The target is a C_GCAxxG_C_C family protein from Desulfovibrionaceae, and the binder is an 84-residue minibinder.

Target sequence: MNGKKARYHFDQGYMCAESVLLAICEAEQIDSPCVPAIATAFCSGISRTKGLCGALTGGIMGISLIHGRTKPSKSHEACYELTRLLTEHFQNKYKTDNCFELTNCDFSTSEGSKKFKIDGLKEKICLNLVEEVTDYTLELLRLQKEN
Starting binder sequence: NNFEFEPDMTPEEAELVRRIKAAEKRIYAYIRRLLELSRSGDDSEETRREIERILRELREENARQKGLQAEFRRLKRERLAKQN

The two are predicted to dock like this:
Amino acid sequence: MNGKKARYHFDQGYMCAESVLLAICEAEQIDSPCVPAIATAFCSGISRTKGLCGALTGGIMGISLIHGRTKPSKSHEACYELTRLLTEHFQNKYKTDNCFELTNCDFSTSEGSKKFKIDGLKEKICLNLVEEVTDYTLELLRLQKEN
Amino acid sequence: NNFEFEPDMTPEEAELVRRIKAAEKRIYAYIRRLLELSRSGDDSEETRREIERILRELREENARQKGLQAEFRRLKRERLAKQN
């Protein structure tokens, strides 16, 4: 259900990582002045460098906001375990976690950006990715809390 | 609540930390399995029964871990109080 909020944000002009992070923070009732700004660089496959999918990194940032640490004396185990479960799910479902491999668009070029728009790849691929990652991440977080 | 090994721990405290960490690994394995089943698209009675069984195991493991954590906190408080 909250994955549709990520789709809504993406449709309103936020980008993939921003949309996922916003939706997670809304569901978890987190109000941070760094959200969604900390996600911006991860959009477009890490700023058009053919890096990780922004939907995935948005989910990872969401986990980290809740389970990350601010002191080196604190444990990272919950954060790492939840992140591992999310990344393994993503890779199992989509066979890659790379933006260029998912879209076949090199966003550093005008040709890649035009292909993305003309072929409707936001609607065919990326909207589904943000919805799935948001829903999966929130279910991970819910099950972790109930335990 | 940081359940990590520390230099001044008693052997009893260290054993509790080991058991807490082992329980945590089992908890995340159960979570992974629950998500695999619930998102498989298989809504058969067999799958629903397996989900219910794993939820029960997860609740029991959480209760066990919480008991271990409470015992560890108790022993640590007693040790630190004796140092004063």
């Amino acid at each position: 259900m909250n994955g549709k909020k990520a789709r809504y944000h993406f449709d309103q002009g936020y980008m993939c990582a921003e949309s996922v992070l916003l939706a997670i923070c809304e569901a978890e009732q987190i109000d941070s002045p760094c959200v969604p700004a900390i996600a911006t660089a991860f959009c477009s496959g890490i700023s058009r460098t053919k890096g990780l999918c922004g939907a995935l990194t948005g989910g990872i940032m969401g986990i980290s906001l809740i389970h990350g640490r601010t002191k080196p004396s604190k444990s990272h185990e919950a954060c790492y375990e939840l992140t591992r479960l999310l990344t393994e799910h993503f890779q199992n479902k989509y066979k890659t976690d790379n933006c260029f491999e998912l879209t076949n668009c090199d966003f550093s070029t005008s040709e890649g950006s035009k292909k993305f728009k003309i072929d409707g790849l936001k609607e065919k691929i990326c909207l589904n990715l943000v919805e799935e990652v948001t829903d999966y991440t929130l279910e991970l977080l819910r099950l972790q809390k109930e335990n | 609540n940081n359940f990590e090994f520390e230099p001044d721990m008693t052997p009893e405290e260290a054993e509790l930390v080991r058991r807490i960490k082992a329980a945590e690994k089992r908890i995340y394995a159960y979570i992974r399995r629950l998500l695999e089943l619930s998102r498989s698209g298989d809504d058969s009675e067999e799958t629903r029964r397996e989900i219910e069984r794993i939820l029960r195991e997860l609740r029991e493991e959480n209760a066990r871990q919480k008991g271990l954590q409470a015992e560890f906190r108790r022993l640590k408080r007693e040790r630190l109080a004796k140092q004063n």

Everything below, the structures as well as the verdicts on binding, comes from computer prediction, and none of it has been tested at the bench.

The first mutant carried N62K, a replacement in the binder's second helix. Predicted affinity was higher, so it became the best design so far. Asn62 had only rested against the target's Asn147. Lys62 hydrogen-bonded to the backbone of the target's Leu143, Gln144 and Glu146 and lay against Glu146. Nearby, the binder's Arg59 gained a salt bridge with Glu146 and contact with Asn147. A likely reason is that a long, positively charged side chain suits this acidic edge, where it can also reach exposed backbone.

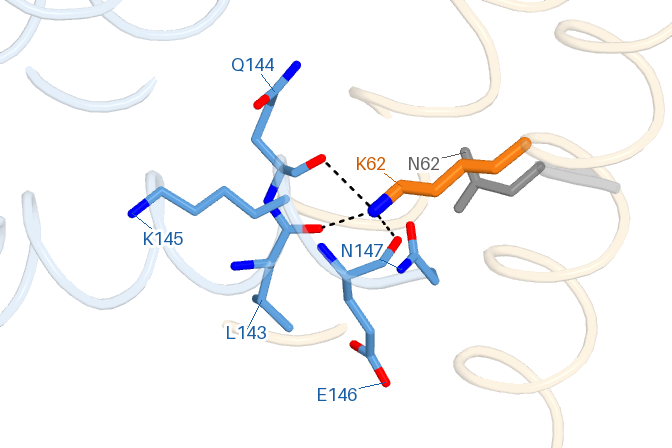
Close-up of N62K, with the old side chain in gray, the new one in orange and the target's Leu143, Gln144, Lys145, Glu146 and Asn147 in blue. Only one of the repeated predictions is pictured each time, with dashes for its possible hydrogen bonds; a bond that most other predictions lack is treated as absent in the text.

The next mutant took that design and added R32Y, in the middle of the first helix. The calculation strongly disfavored it, and the best design so far stayed as it was. Arg32 had been lying against the target's Leu85 and forming a salt bridge with Glu88, despite having the like-charged Arg84 close by. With Tyr32, the binder could no longer be placed reliably on the target. Tyrosine is neutral and cannot replace the salt bridge to Glu88, which probably mattered.

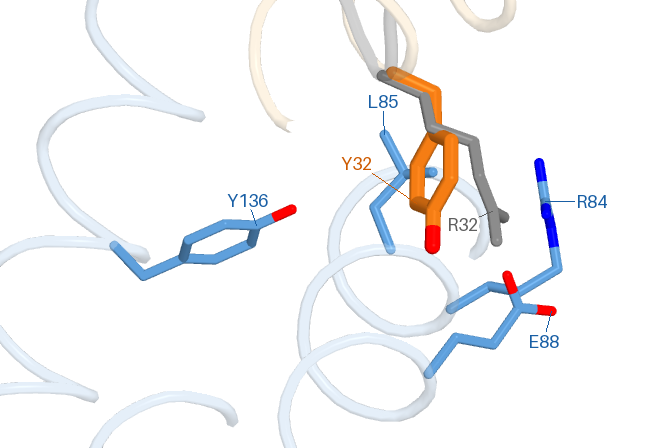
Close-up of R32Y, laid onto the earlier design's pose, with the target's Arg84, Leu85, Glu88 and Tyr136.

Two replacements came together in the following mutant: N2S in the N-terminal loop and K62Y in the second helix. Predicted affinity was lower, so neither was kept. Asn2 had hydrogen-bonded to the backbone of the target's Ser73, while Ser2 held no lasting contact. Tyr62 gave up all three of lysine's backbone hydrogen bonds; it lay against the target's Glu81 and Leu143 and hydrogen-bonded to Gln144, in a binder that now sat differently. The new contacts apparently did not make up for the lost ones, though the pair cannot be separated here.

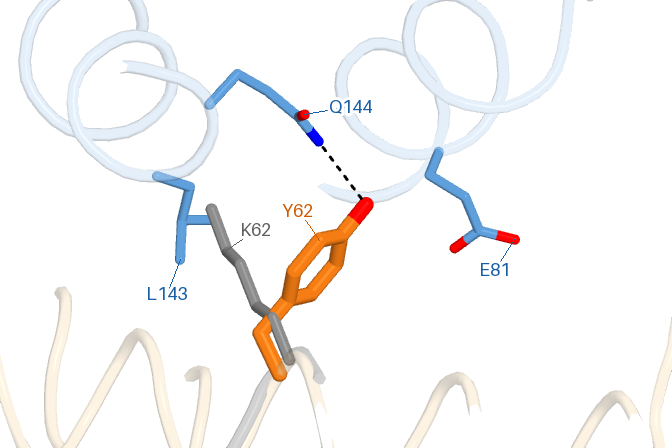
Close-up of K62Y, with the old binder laid onto the new pose and the target's Glu81, Leu143 and Gln144 drawn.

L35N changed the first helix where it faces the target's C-terminal helix. This mutant was heavily disfavored by the calculation, and the best design so far did not change. Leu35 had been in contact with the target's Tyr136, Glu139, Leu140 and Leu143. With Asn35 there was no dependable placement of the binder. Asparagine is polar and smaller than leucine, so it was probably a poor substitute beside those two target leucines.

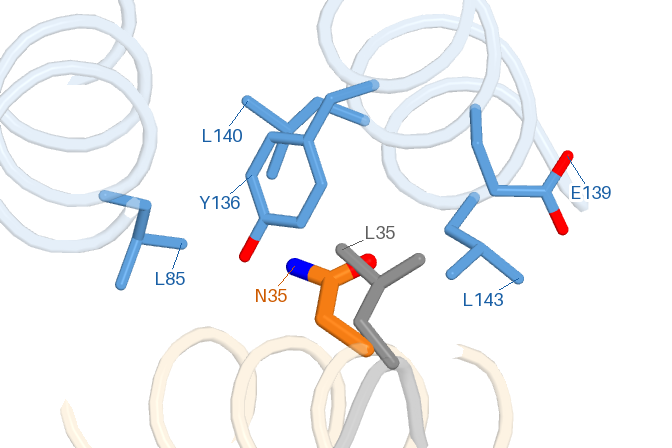
Close-up of L35N, laid onto the earlier design's pose, with the target's Leu85, Tyr136, Glu139, Leu140 and Leu143.

N1D, at the very start of the chain, was then paired with E24R, early in the first helix. Predicted affinity was higher, and this mutant became the best design so far. Glu24 had made only slight contact with the target's Glu77 and Ala78. Arg24 lay against Glu77 and Glu81 and formed salt bridges with both. Residue 1 stayed at the fringe, and the binder's Asn2 exchanged its hydrogen bond to the Ser73 backbone for contact with Ser75. Swapping a negative charge for a positive one beside two target glutamates is the likeliest source of the gain, but N1D was not tested separately.

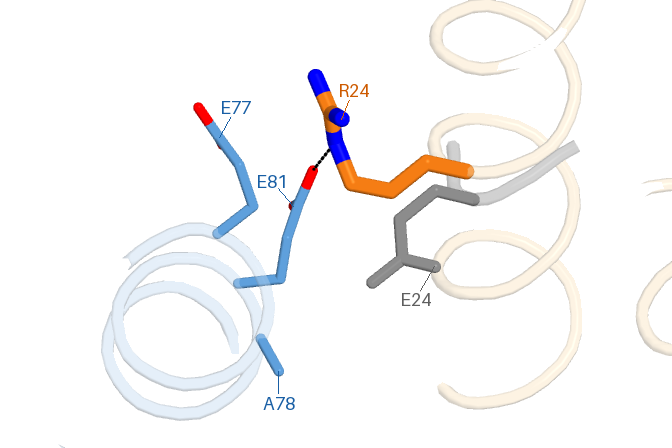
Close-up of E24R, with the target's Glu77, Ala78 and Glu81.

Position 35 came up again as L35A, this time alone on the improved design. Predicted affinity was far lower, and the replacement was dropped. Leu35 still touched the target's Tyr136, Glu139, Leu140 and Leu143, and with Ala35 the binder again had no reliable placement. Alanine is nonpolar, so polarity cannot be the problem here; the lost bulk probably was, at least with the neighboring residues unchanged.

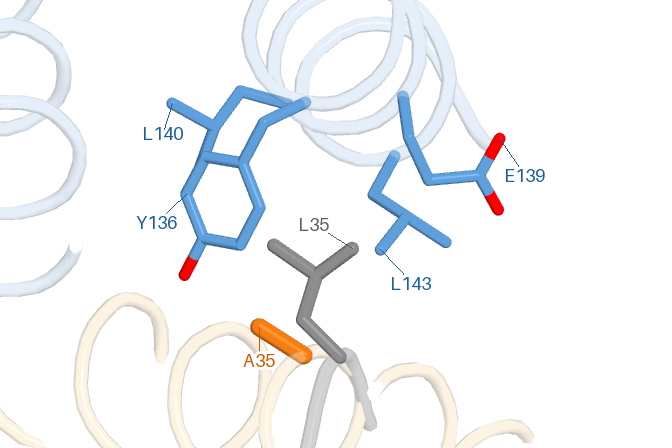
Close-up of L35A, laid onto the earlier design's pose, with the target's Tyr136, Glu139, Leu140 and Leu143.

The next mutant combined E4R in the N-terminal loop, Y28F in the first helix and R59Y in the second. It was strongly disfavored, and the best design so far stood. Arg4 found no stable partner, although the old Glu4 had sat near the like-charged Glu77 of the target. Phe28 kept contact with Leu85 and Gln144 and added Leu140 and Leu143, but left Glu81 and Leu82. Tyr59 hydrogen-bonded to Glu81 in place of arginine's salt bridge with Glu146. The binder also shifted, and Arg24 lost its salt bridge with Glu77. The loss of charge pairing probably contributed, but no single replacement can be blamed.

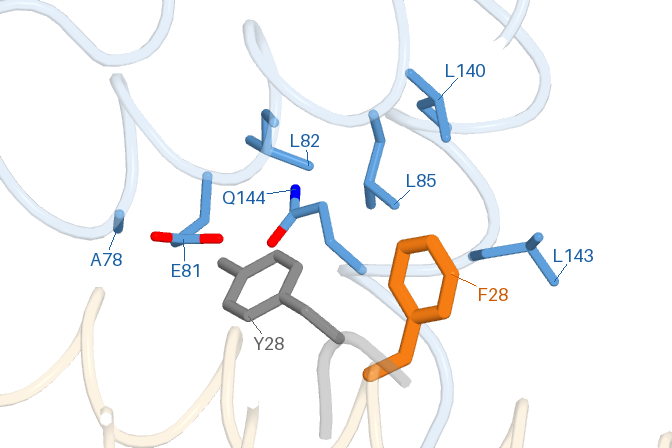
Close-up of Y28F, with the target's Ala78, Glu81, Leu82, Leu85, Leu140, Leu143 and Gln144.

Q65M was a single replacement in the second helix, away from the interface. The calculation put predicted affinity far lower, and Gln65 was retained. Gln65 had no steady contact with the target, and the mutant could not be placed with any certainty. The contacts offer no explanation.

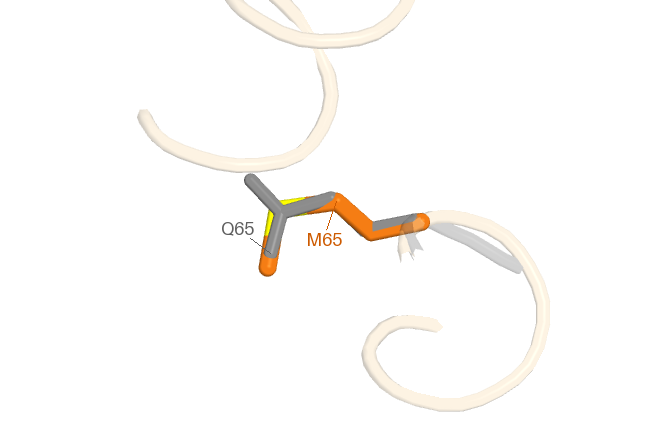
Close-up of Q65M, laid onto the earlier design's pose, with no target residue near enough to be drawn.

E36D and R39A, both in the first helix, were then made together. Predicted affinity was lower, so the best design so far was unchanged. Residue 36 made no steady contact as either Glu or Asp. Arg39 had formed a salt bridge with the target's Glu132 and lain against Tyr136, with the like-charged Lys93 nearby; Ala39 held none of this. The missing salt bridge is a reasonable explanation.

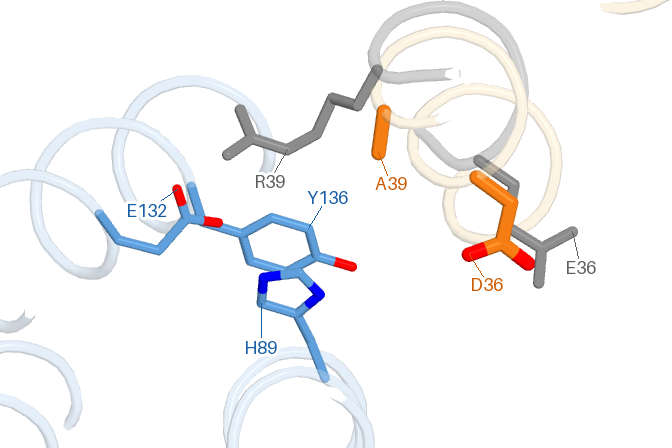
Close-up of R39A and E36D, with the target's His89, Glu132 and Tyr136.

The same two replacements were next joined by a third, giving L35A, E36D and R39A in one mutant. This one was favored by the calculation and became the best design so far. Ala35 kept only Tyr136 of leucine's four partners, and Ala39 also touched Tyr136. Asp36 now hydrogen-bonded to Tyr136, the binder's Ser38 reached Glu139, and Tyr28 hydrogen-bonded to Gln144. Perhaps the two smaller side chains let this stretch of helix settle differently against the target. The benefit belongs to the trio: L35A alone and the other pair had each lowered predicted affinity.

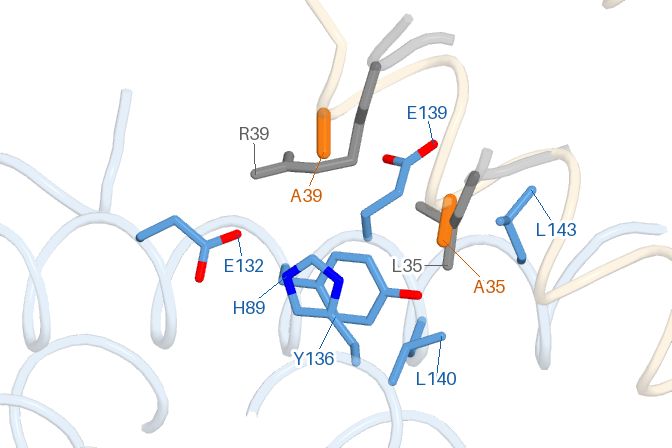
Close-up of L35A and R39A, with the target's His89, Glu132, Tyr136, Glu139, Leu140 and Leu143.

E46A, E60K and L75A, all in the second helix, made up the next mutant. Predicted affinity was about the same, and the best design so far was kept. None of the three positions had a steady target contact before or after, which fits the flat result.

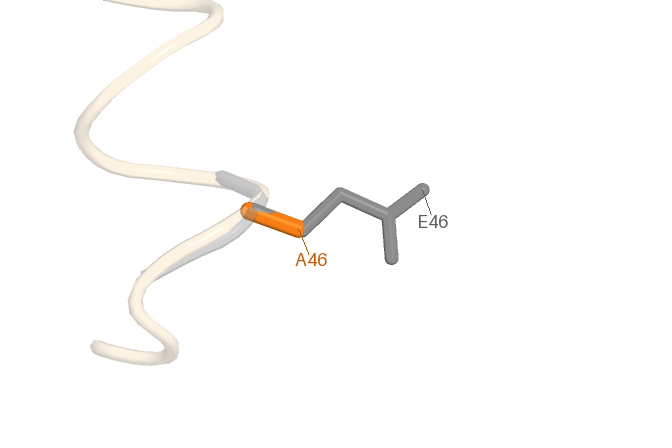
Close-up of E46A, with no target residue near enough to be drawn.

Then came R24E in the first helix with L58Q and R59L in the second. Predicted affinity was far lower, and all three were discarded. Arg24 had paired with the target's Glu77, and Arg59 with Glu146; Glu24 and Leu59 kept no steady contact. Leu58 had made only marginal contact, and Gln58 made none. The binder's Lys25 picked up a salt bridge with Glu81, evidently not enough to compensate. Losing two positive charges facing target glutamates probably hurt, though the shares cannot be divided.

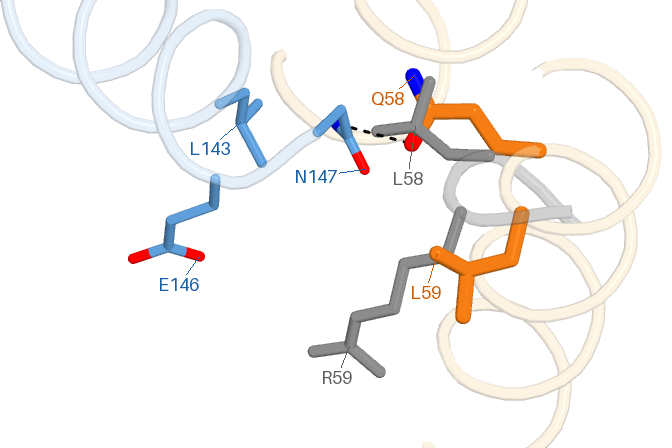
Close-up of R59L and L58Q, with the target's Leu143, Glu146 and Asn147.

Y30L in the first helix and K66R in the second followed as a pair. The calculation strongly disfavored them, so the best design so far remained. Neither position touched the target steadily in either form, so the contacts leave this drop unexplained.

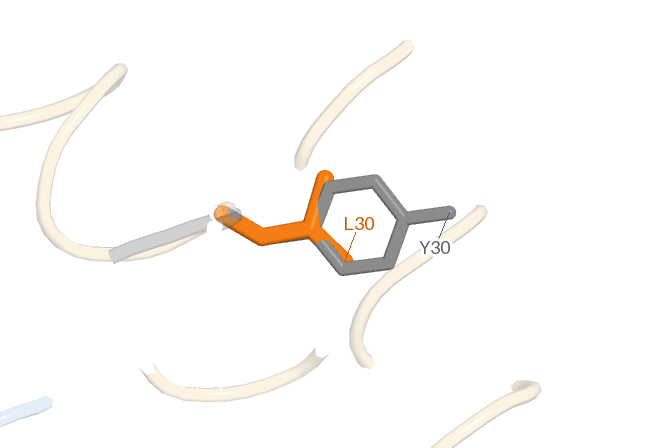
Close-up of Y30L, with the old binder laid onto the new pose and no target residue near enough to be drawn.

The next mutant brought together D36Q and A39K in the first helix and L55P in the second. Predicted affinity was far lower, and nothing was carried forward. Asp36 had hydrogen-bonded to the target's Tyr136, Ala39 had touched the same tyrosine, and Leu55 had lain against Glu146. Afterward there was no trustworthy placement. Proline commonly disrupts helices, so L55P is a natural suspect, but it was never tested alone.

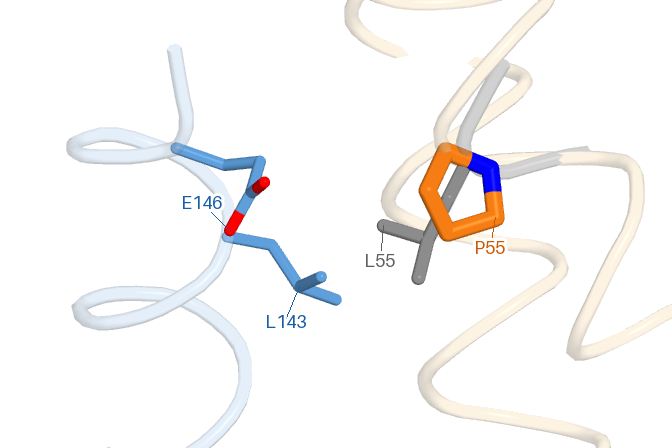
Close-up of L55P, laid onto the earlier design's pose, with the target's Leu143 and Glu146.

L75A was then tried by itself. Computed affinity barely moved, and the best design so far kept its leucine. Neither side chain had a steady target contact, consistent with a position that matters little to binding.

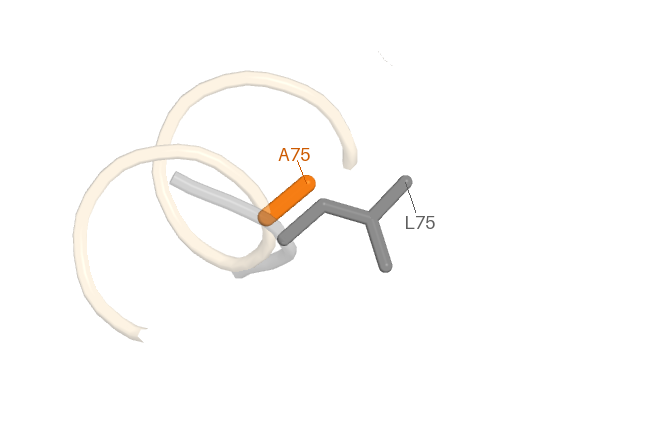
Close-up of L75A, with no target residue near enough to be drawn.

R24N was another single replacement, in the first helix. Predicted affinity was essentially unchanged, so Arg24 stayed. Asn24 replaced the salt bridge to the target's Glu77 with a hydrogen bond, while the binder's Asn2 regained its hydrogen bond to the Ser73 backbone. A neutral polar group can still engage a glutamate, which may be why little was lost.

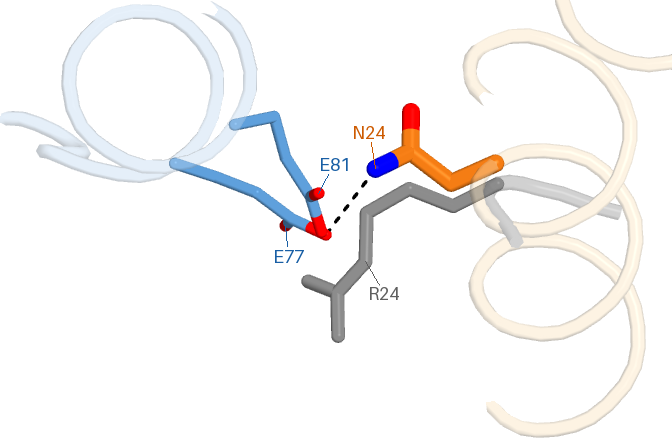
Close-up of R24N, with the target's Glu77 and Glu81.

L34F in the first helix was combined with L58E and R59Q in the second. The calculation put this mutant far below the best design so far, which was retained. Phe34 widened its contact from the target's Leu143 to Glu139 and Arg142 as well, and Glu58 lay against Leu143. Gln59, however, kept only a trace of contact with Glu146, where arginine had formed a salt bridge. That lost charge pairing is a plausible cause, but the three changes cannot be untangled.

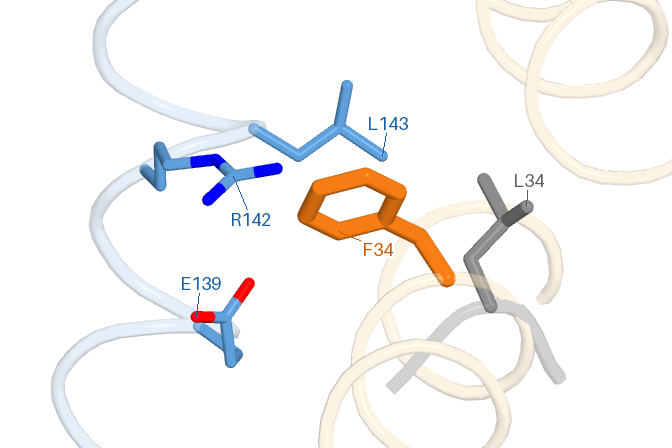
Close-up of L34F, with the target's Glu139, Arg142 and Leu143.

R24Y and D36S, both in the first helix, came next. Predicted affinity was far lower, and neither was adopted. Tyr24 still lay against the target's Glu77 but lost the salt bridge, which the binder's Lys21 now made instead. Ser36 had no steady contact, so the hydrogen bond to Tyr136 disappeared, as did the one between Tyr28 and Gln144. Fewer polar links to the target's C-terminal helix may explain part of the drop.

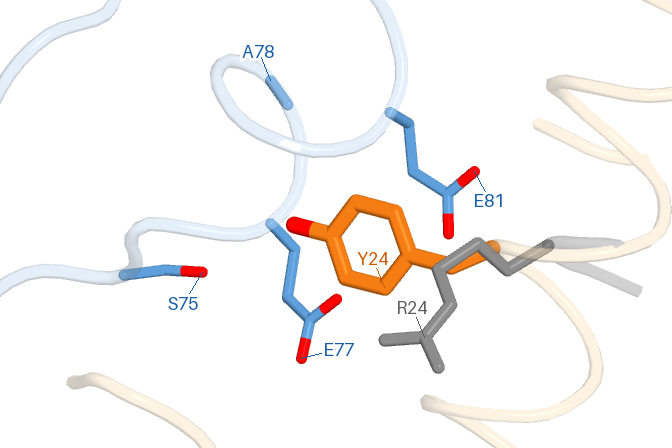
Close-up of R24Y, with the target's Ser75, Glu77, Ala78 and Glu81.

N2K in the loop and K62R in the second helix were made together. The pair was strongly disfavored, leaving the best design so far in place. Asn2 had contacted Ser75 and hydrogen-bonded to its backbone, and Lys62 had hydrogen-bonded to the backbone of Leu143, Gln144 and Glu146. The new version had no dependable placement. Arginine keeps lysine's charge but differs in size and shape, so charge alone may not be enough at position 62; N2K could equally be responsible.

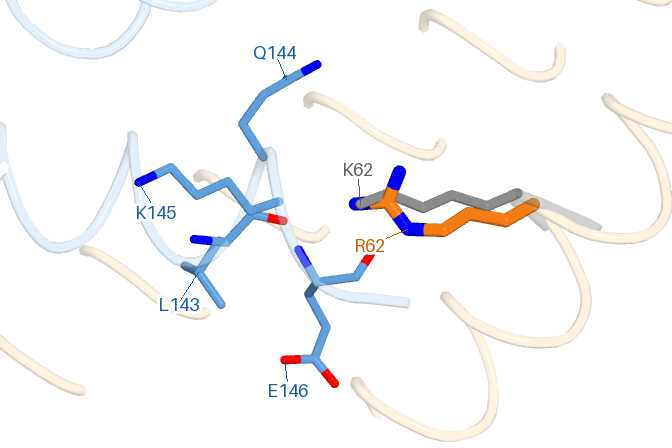
Close-up of K62R, laid onto the earlier design's pose, with the target's Leu143, Gln144, Lys145 and Glu146.

That was the last mutant. The overall best is the design carrying N1D, E24R, L35A, E36D, R39A and N62K, and its predicted affinity is far higher than that of the starting binder.

Final binder sequence: DNFEFEPDMTPEEAELVRRIKAARKRIYAYIRRLADLSASGDDSEETRREIERILRELREEKARQKGLQAEFRRLKRERLAKQN

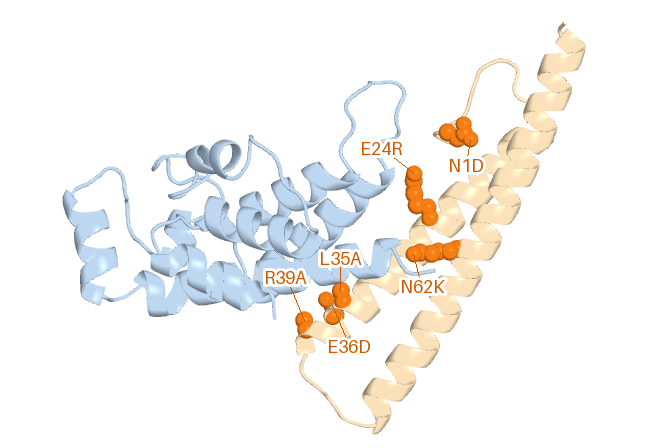
The whole final complex, with the target in pale blue, the binder in pale orange and the side chains that differ from the start as orange spheres.

So what does this target want from a binder? The predictions favor a first helix that meets both the Glu77 to Glu88 stretch and the C-terminal helix, with a second helix covering the target's end around Glu146.

Positive charge recurs at the acidic spots. Arg32, facing Glu88, has the clearest support, since tyrosine there failed on its own. Arg59, facing Glu146, looks important too, but Tyr, Leu and Gln were only tried alongside other changes. Lys62 is favored over the original Asn; Tyr and Arg did worse, each with a change at Asn2. At position 24, Arg and Asn were predicted to do about equally well, so a partner for Glu77 seems to matter more than a full charge. Glu and Tyr there appeared only in losing combinations.

Around Tyr136, the side chains need to be chosen as a set. Ala35, Asp36 and Ala39 were favored together, yet Ala35 alone, or Asp36 with Ala39 beside Leu35, was not. Tyr28, Leu34 and Leu55 are best kept, although the evidence against their replacements comes only from mixed mutants.

Things to avoid are giving up the positive charges near Glu88 and Glu146, judging position 35 apart from its neighbors, and assuming that residues away from the interface are free to change. Leu75 tolerated alanine, but Q65M was strongly disfavored without touching the target at all.